Engineer: The target is flavodoxin from Kocuria, with this sequence: MSTLILSASKHGSTTDIAARIAETLSTQGVQVTVGALDDANLASADCVVIGLPVYTQKLLASGVDFLAEHQDELDSREVFIFVSGGSPHLDAKLRAQLQQYTAHQVQYFRGAVDSSKLNLAEKAVLKVVKSPLDADWRDWDAIDQWAVSIAASEPGEAGTGNIDS

The starting minibinder is: MFEFIRRMRAKGYSDEEIVEIISRIIVELLRMMEEIIRSGSGDEERYRRLMRMLKMYAYDYAYLSLFNF

Predicted complex (target, then binder):
Amino acid sequence: MSTLILSASKHGSTTDIAARIAETLSTQGVQVTVGALDDANLASADCVVIGLPVYTQKLLASGVDFLAEHQDELDSREVFIFVSGGSPHLDAKLRAQLQQYTAHQVQYFRGAVDSSKLNLAEKAVLKVVKSPLDADWRDWDAIDQWAVSIAASEPGEAGTGNIDS
Amino acid sequence: MFEFIRRMRAKGYSDEEIVEIISRIIVELLRMMEEIIRSGSGDEERYRRLMRMLKMYAYDYAYLSLFNF
Repeated sequence: MSTLILSASKHGSTTDIAARIAETLSTQGVQVTVGALDDANLASADCVVIGLPVYTQKLLASGVDFLAEHQDELDSREVFIFVSGGSPHLDAKLRAQLQQYTAHQVQYFRGAVDSSKLNLAEKAVLKVVKSPLDADWRDWDAIDQWAVSIAASEPGEAGTGNIDS
Repeated sequence: MFEFIRRMRAKGYSDEEIVEIISRIIVELLRMMEEIIRSGSGDEERYRRLMRMLKMYAYDYAYLSLFNF
């Protein structure tokens, strides 16, 4: 099984989440390639993981455009989408927007901002839009569990028992 | 508004080139605002004008570029 992991930016937290997913998939025996949206080669992948940041409650336009332009190629593959942002929840309108381009479940993870990795312009942009300059809301256990579920994405038996703890 | 982006695209600039140009503009605006503070001039009118420009370019930057949160 070959998996291509694409992120819509080379900045910070979404890329870090994508890298962690790639690491976890590799430990599960998955052959993984990590790339950016603008140089993606979908032809060589059985499964595609796409990471999109949310900024000021808007999905990045290049990510939305990618999904719209590659619908046919993506429809022939397993596709897993995660969205990363600072808000506790993915806004329902943004989720509905993504559902226009894919029937696959969209996973949301909170991200992080590390001002030591930002240049002066980036810091100024975050201050203007009233975003924290330093915060880390990432739930690495949830990210790892999602990656394991991707690796285990086979025609699966429905659970026959109910296990409560 | 994204009027600057529209103008630059019409001139044939790629979005990556536009982001790079905006970055340089933001840095220069920050330098000019810092000089007003450092000088102690109290030129509030000019500072507010620079801040409005900074906001405009910052939103353009955010539109063209990915931010992780």

Analyst: All structures and outcomes here come from computation, and none is a measurement.

Engineer: What happens when the binder takes I26R, Y61M and F69I, in helix 2, helix 3 and the tail respectively?

Analyst: That mutant is predicted to bind worse, so the start remains the incumbent, the best design so far. Neither has a reliable placement on the target, so there are no contacts to explain the difference.

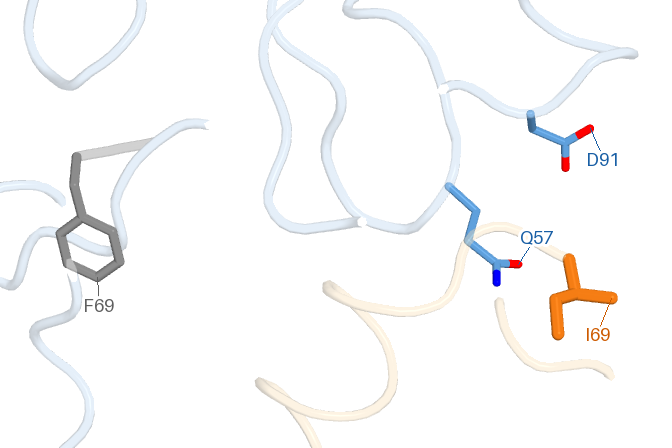
Binder substitution F69I near target Q57 and D91, with the old side chain gray, the new one orange and target residues blue. Dashes in these pictures mark polar contacts in a single prediction; some don't hold up in repeat predictions, and the text doesn't count them.

Engineer: How about I26S with N68Q in the tail?

Analyst: Predicted affinity is lower. Serine replaces a hydrophobic side chain with a small polar one, and glutamine lengthens an amide, but without a dependable pose neither can be blamed.

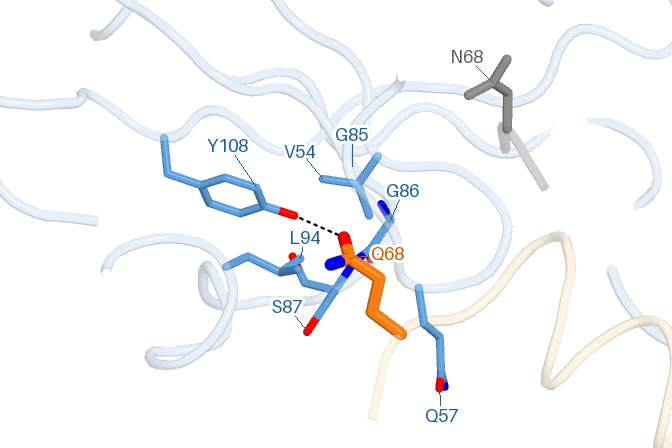
Binder N68Q with target V54, Q57, G86 and S87.

Engineer: And L30N in helix 2, A62V in helix 3 and L66A in the tail?

Analyst: They bring a predicted loss. Removing two leucines reduces the hydrophobic surface on offer, though the docking is still too uncertain to tell whether that is the cause.

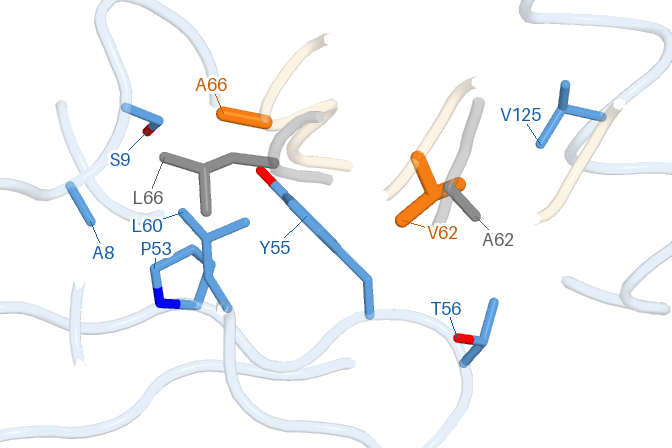
Binder L66A and A62V with target Y55, T56, L60 and V125.

Engineer: What do S23E and I37V do in helix 2?

Analyst: This mutant is predicted to bind better and becomes the incumbent. A credible pose appears, with binder E23 against target A121 and binder V37 making no consistent contact. Glutamate reaches farther than serine and favors a helix, which may outweigh the like charge of nearby target E122. Its contact makes E23 the likelier contributor, though the two substitutions are not separated.

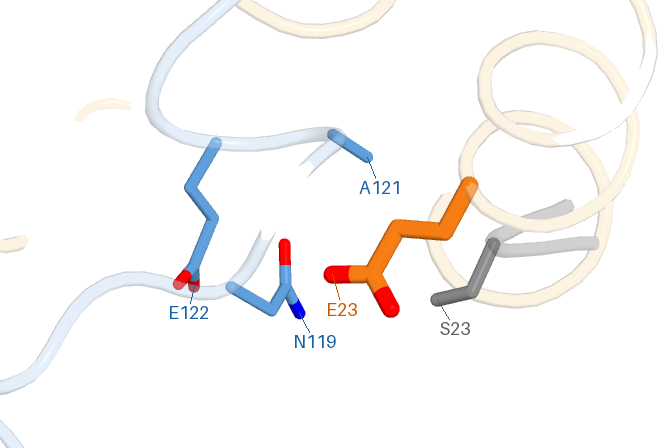
Binder S23E with target N119, A121 and E122.

Engineer: What about Y61Q with F67Y in the tail?

Analyst: Predicted affinity is about unchanged, and the incumbent stays. Binder Y61 hydrogen-bonds to target E122 and packs against E122 and V125, while glutamine keeps only the V125 contact. Binder Y67 grazes target Q57, where phenylalanine had no lasting contact. The bond to E122 looks dispensable, unless the two changes offset each other.

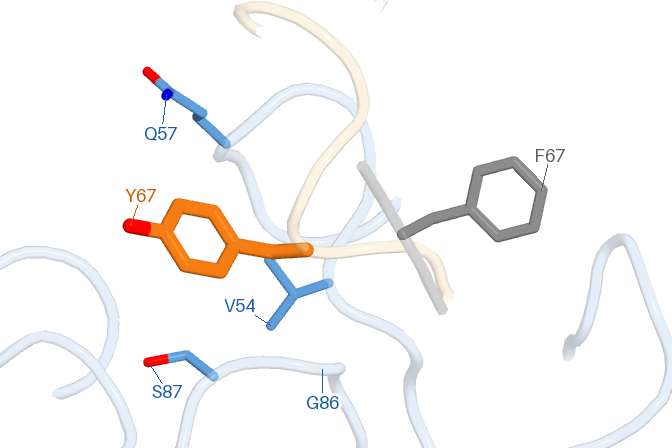
Binder F67Y with target V54, Q57, G86 and S87.

Engineer: How do I26M and F69Y fare?

Analyst: The mutant is a poorer predicted binder, with no trustworthy pose. In the incumbent, binder I26 rests on target A121 and binder F69 on target G86. Such small residues allow a close fit, which a more flexible methionine or an added hydroxyl might disturb.

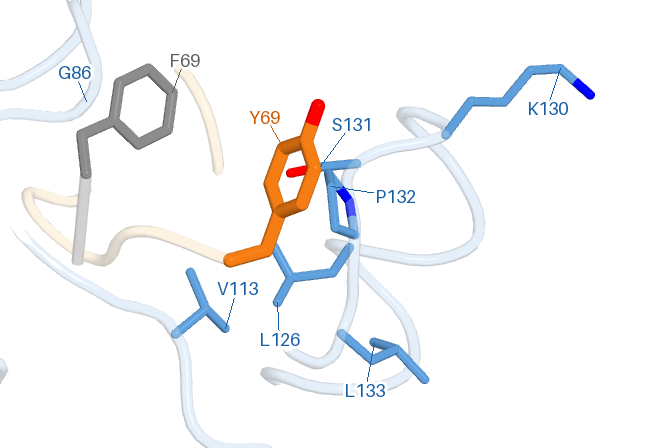
Binder F69Y with target G86, V113, L126 and S131.

Engineer: And K55W in helix 3, together with F69S?

Analyst: Predicted affinity decreases, and the pose becomes uncertain. Binder K55 lies against target V128, presumably through the hydrocarbon part of its side chain. Tryptophan may be too bulky there, or serine too small to replace the ring of binder F69 against target G86.

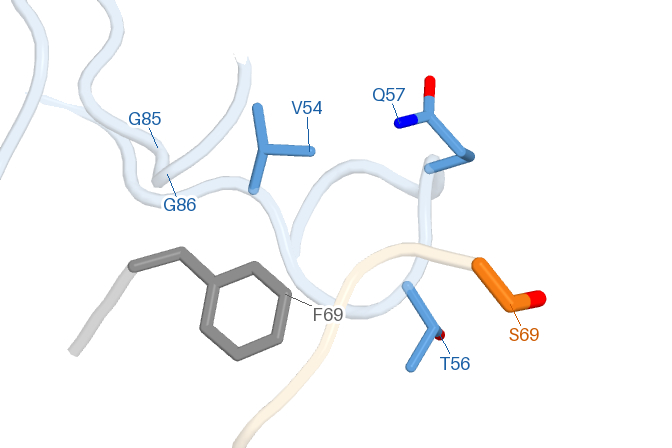
Binder F69S with target V54, T56, Q57 and G86.

Engineer: What comes of V27A in helix 2, with A62G and F67Y?

Analyst: A large predicted loss, with no reliable pose. In the incumbent, binder V27 only brushes target A121, and binder A62 brushes target V125 and V129. F67Y was tolerated alongside Y61Q, so suspicion falls on the two smaller side chains, especially as glycine tends to destabilize a helix.

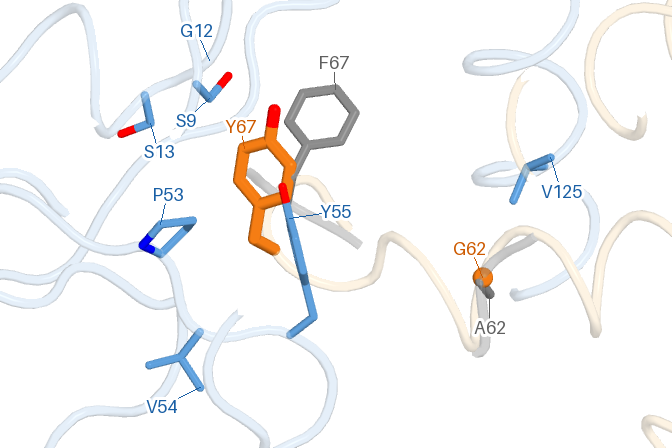
Binder F67Y and A62G with target P53, V54, Y55 and V125.

Engineer: Where do Y61H and N68S leave things?

Analyst: Predicted affinity is higher, making this the incumbent. Binder H61 keeps the packing on target V125 and gives up target E122. The pose shifts, and binder S68 packs against target Y55 and forms a backbone-to-backbone hydrogen bond with target V54, where asparagine had no stable contact. A smaller side chain may let the tail approach more closely, although histidine could also contribute.

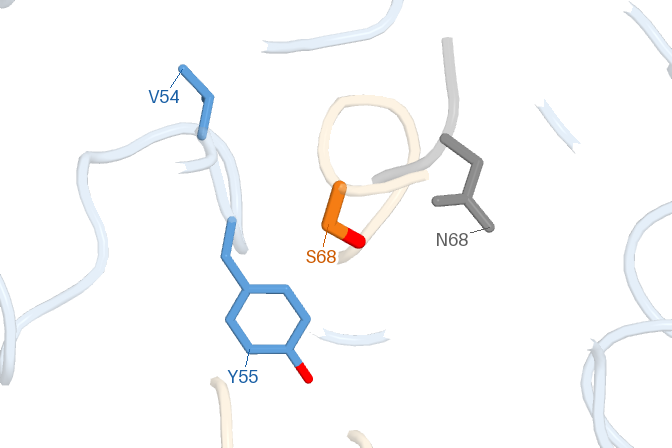
Binder N68S with target V54 and Y55.

Engineer: What about D15E and V19I in helix 2, plus F67L?

Analyst: Predicted affinity holds roughly level, so they are not kept. The pose moves, and binder residue 15 trades packing on target T56 for K58, while binder residue 19 loses its faint contacts. Binder F67 sits against target V54, Q57 and S87, whereas leucine merely skims Y55 and L126. The contacts do not explain why giving up that packing costs so little.

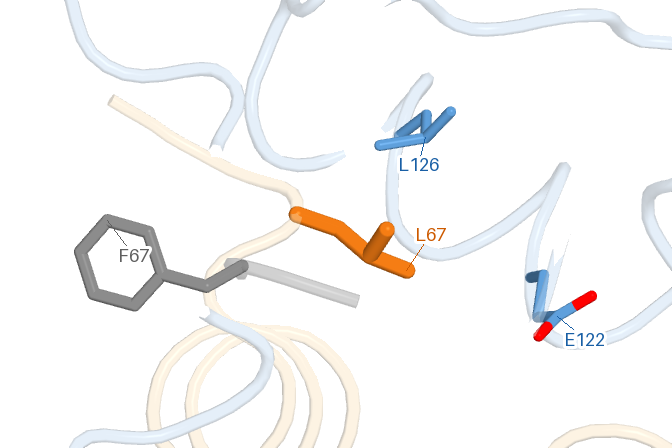
Binder F67L with target E122 and L126.

Engineer: And I5V in helix 1 with S65I in helix 3?

Analyst: Predicted affinity increases, and both pass into the new incumbent. Binder residue 5 has no regular target contact either way. Binder I65 packs on target Y55, which serine did not. A branched hydrocarbon suits an aromatic ring, so this is the plausible source of the gain, though it is not tested alone.

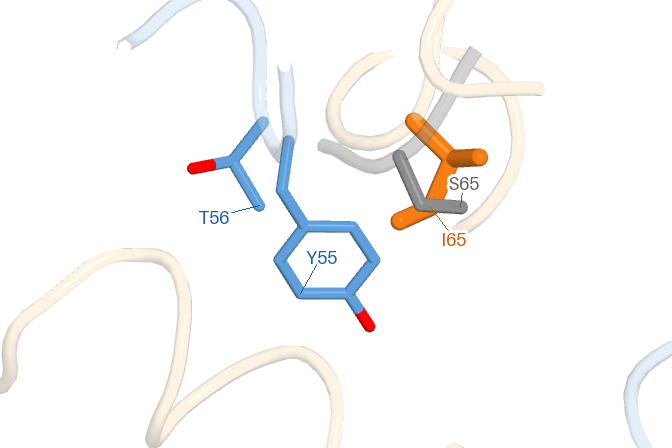
Binder S65I with target Y55 and T56.

Engineer: What happens with D15E and E23S?

Analyst: The mutant is predicted to bind far worse. In this incumbent, binder D15 packs on target T56 and forms a salt bridge with target K58, but the longer glutamate only grazes that loop. Binder E23 hydrogen-bonds to target N119 and packs on A121, while serine keeps just a faint touch on A121. Binder Y63 also loses a backbone hydrogen bond to target Q57, and new packing of binder V27 on target L120 does not compensate. D15E was tolerated earlier, but that incumbent had no salt bridge there to lose.

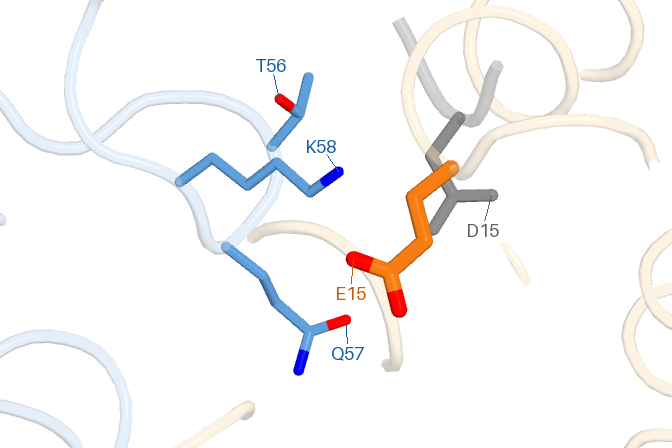
Binder D15E with target T56, Q57 and K58.

Engineer: How do E16D and L30Q in helix 2 compare?

Analyst: Predicted affinity is much lower, and the placement is no longer dependable. In the incumbent, binder E16 lies against target Y55, and binder L30 against target L120 and A124. Aspartate may be too short to reach the ring, and glutamine is probably a poor match for that hydrophobic patch.

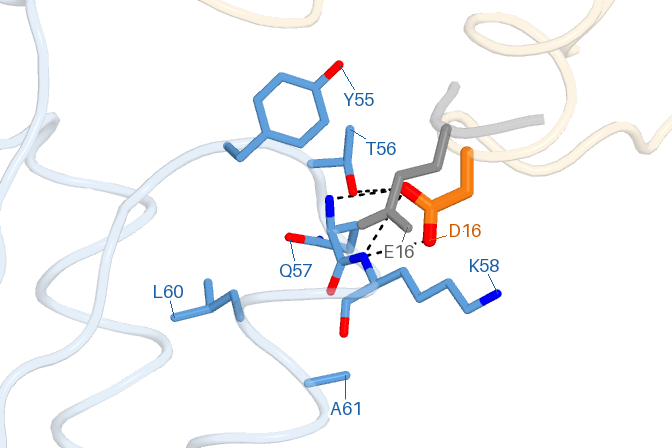
Binder E16D with target Y55, T56, Q57 and K58.

Engineer: What about methionine at two sites, I26M and F67M?

Analyst: That gives a much poorer predicted binder, with no credible pose. Binder F67 now has only light contact with target V54 and S87, while binder I26 still packs on target A121. Both mutants carrying I26M lose their pose, which suggests that isoleucine's branched shape matters, although each has a second substitution.

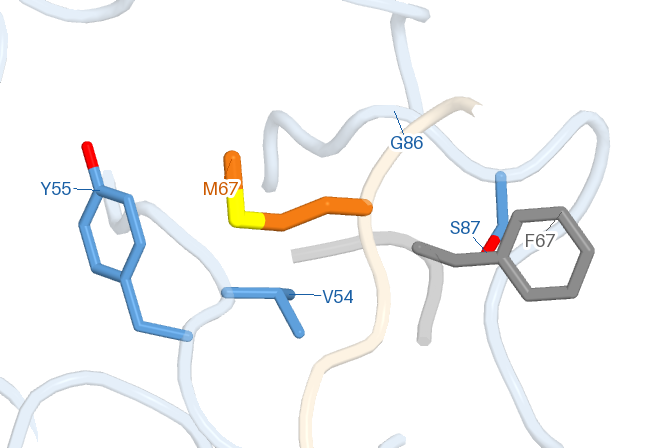
Binder F67M with target V54, Y55, G86 and S87.

Engineer: And S68N with F69E?

Analyst: They are a predicted loss. Binder S68 has no persistent contact in this incumbent, and asparagine adds only a light touch on target Q57 and S87. Binder F69 brushes target G86 and W137, contacts that glutamate loses. A charge may be unwelcome in place of the ring, but such faint contacts explain little.

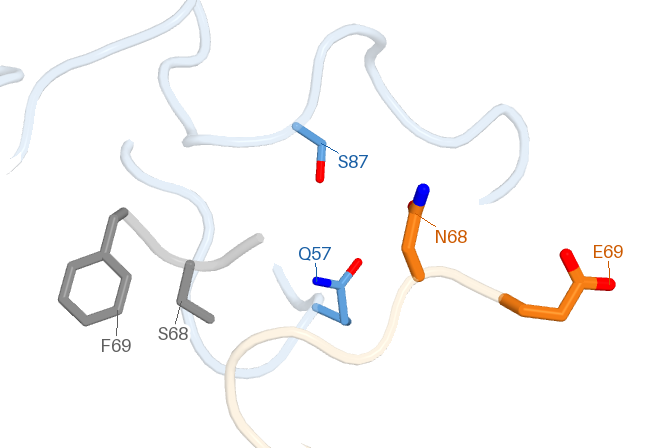
Binder F69E and S68N with target Q57 and S87.

Engineer: What do D15E, E16D and V19I do together?

Analyst: Predicted affinity decreases sharply. None of the three holds a target contact, so the salt bridge to K58 and their contacts with target Y55 and T56 disappear. The pose shifts, and binder L66 meets target Y55, but binder Y63 loses its bond to target Q57. Swapping the two acids preserves charge, so their lengths probably matter.

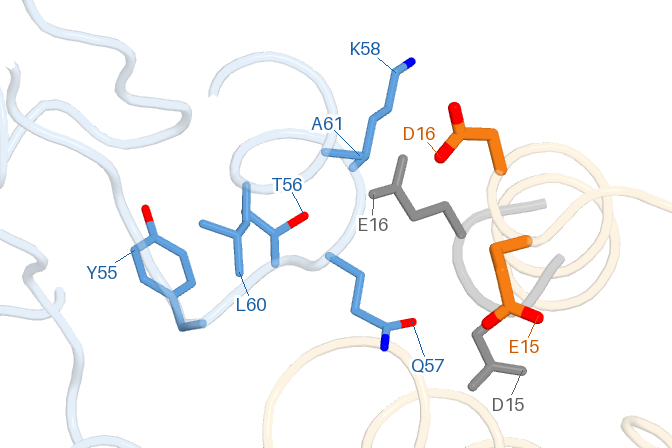
Binder E16D and D15E with target Y55, T56, Q57 and K58.

Engineer: How about E23S with S68N?

Analyst: This mutant is predicted to bind much worse and has no well-defined pose. Both substitutions restore starting residues, and serine is presumably too short to replace binder E23 against target N119 and A121. Both mutants with E23S suffer large predicted losses, which points to glutamate without isolating it.

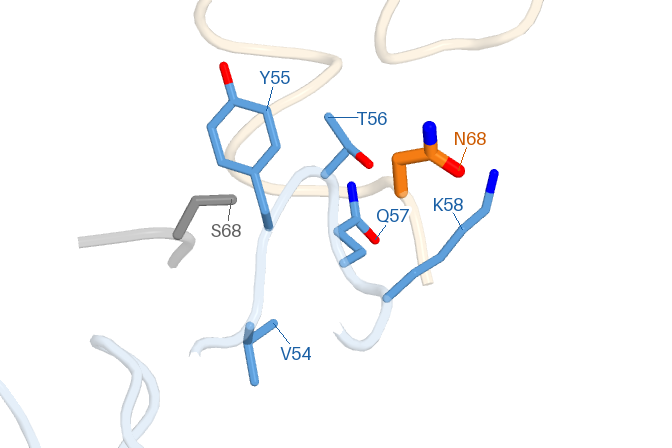
Binder S68N with target V54, Y55, T56 and Q57.

Engineer: And M1D at the amino terminus, E44K in helix 3 and F67D?

Analyst: The result is a better predicted binder and a new incumbent. Binder residues 1 and 44 make no sustained target contact before or after. Binder D67 exchanges phenylalanine's light contacts for a backbone-to-backbone hydrogen bond with target G86, and binder S68 gains a hydrogen bond to the backbone of target V54. A small polar residue may let the tail settle against these target residues, although the other two charge changes could help indirectly.

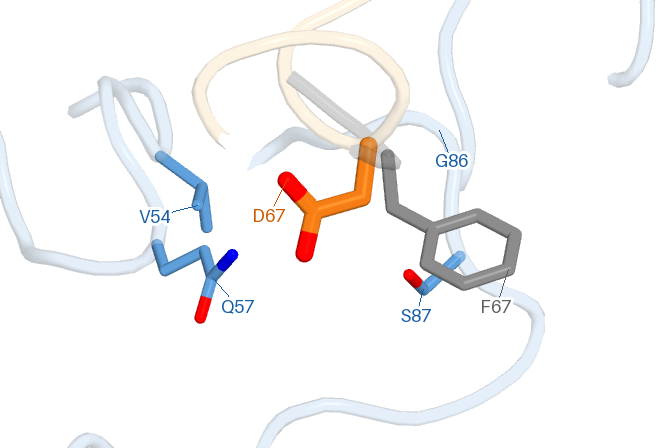
Binder F67D with target V54, Q57, G86 and S87.

Engineer: Which design is best overall?

Analyst: That one, which has a confidently modelled interface and is predicted to bind far better than the start. It carries M1D, I5V, S23E, I37V, E44K, Y61H, S65I, F67D and N68S: DFEFVRRMRAKGYSDEEIVEIIERIIVELLRMMEEIVRSGSGDKERYRRLMRMLKMYAYDHAYLILDSF

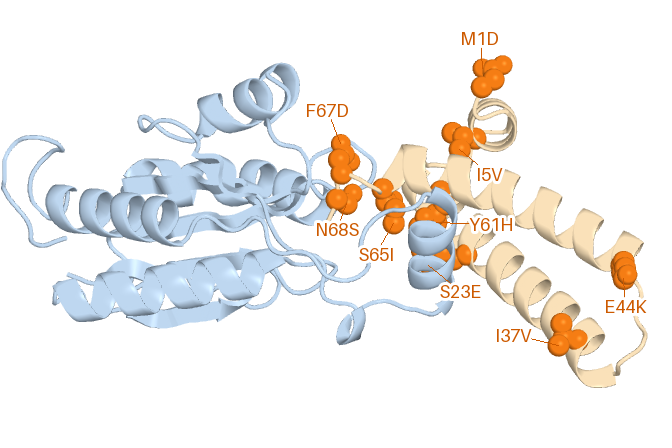
The final complex, with the target pale blue, the binder pale orange and side chains that differ from the start as orange spheres.

Engineer: What does this target want from a binder?

Analyst: The predictions favor close packing along the target helix from L120 to V129. Binder I26 and L30 supply branched hydrophobic side chains against target A121, L120 and A124. Binder L54, K55, A58, Y59 and H61 together cover target V125, V128 and V129. Binder E23 appears to need its length to reach target N119, despite nearby E122.

At the target loop from Y55 to K58, they favor a short acid at binder 15 for K58, a longer one at 16 against Y55, and a hydrophobic residue at 65 against Y55 and T56, while binder Y63 makes a backbone hydrogen bond to Q57.

In the binder's tail, they favor small polar residues followed by an aromatic ring. D67 and F69 form backbone hydrogen bonds with target G86, S68 bonds to the backbone of target V54 and T56, and the F69 ring packs on target H11, V113 and L118.

Since substitutions always come in groups, the cautions are inferences. The predictions disfavor replacing binder I26 or F69, polar residues at 30, serine at 23, amides at 68, glycine at 62, and swapping the acids at 15 and 16.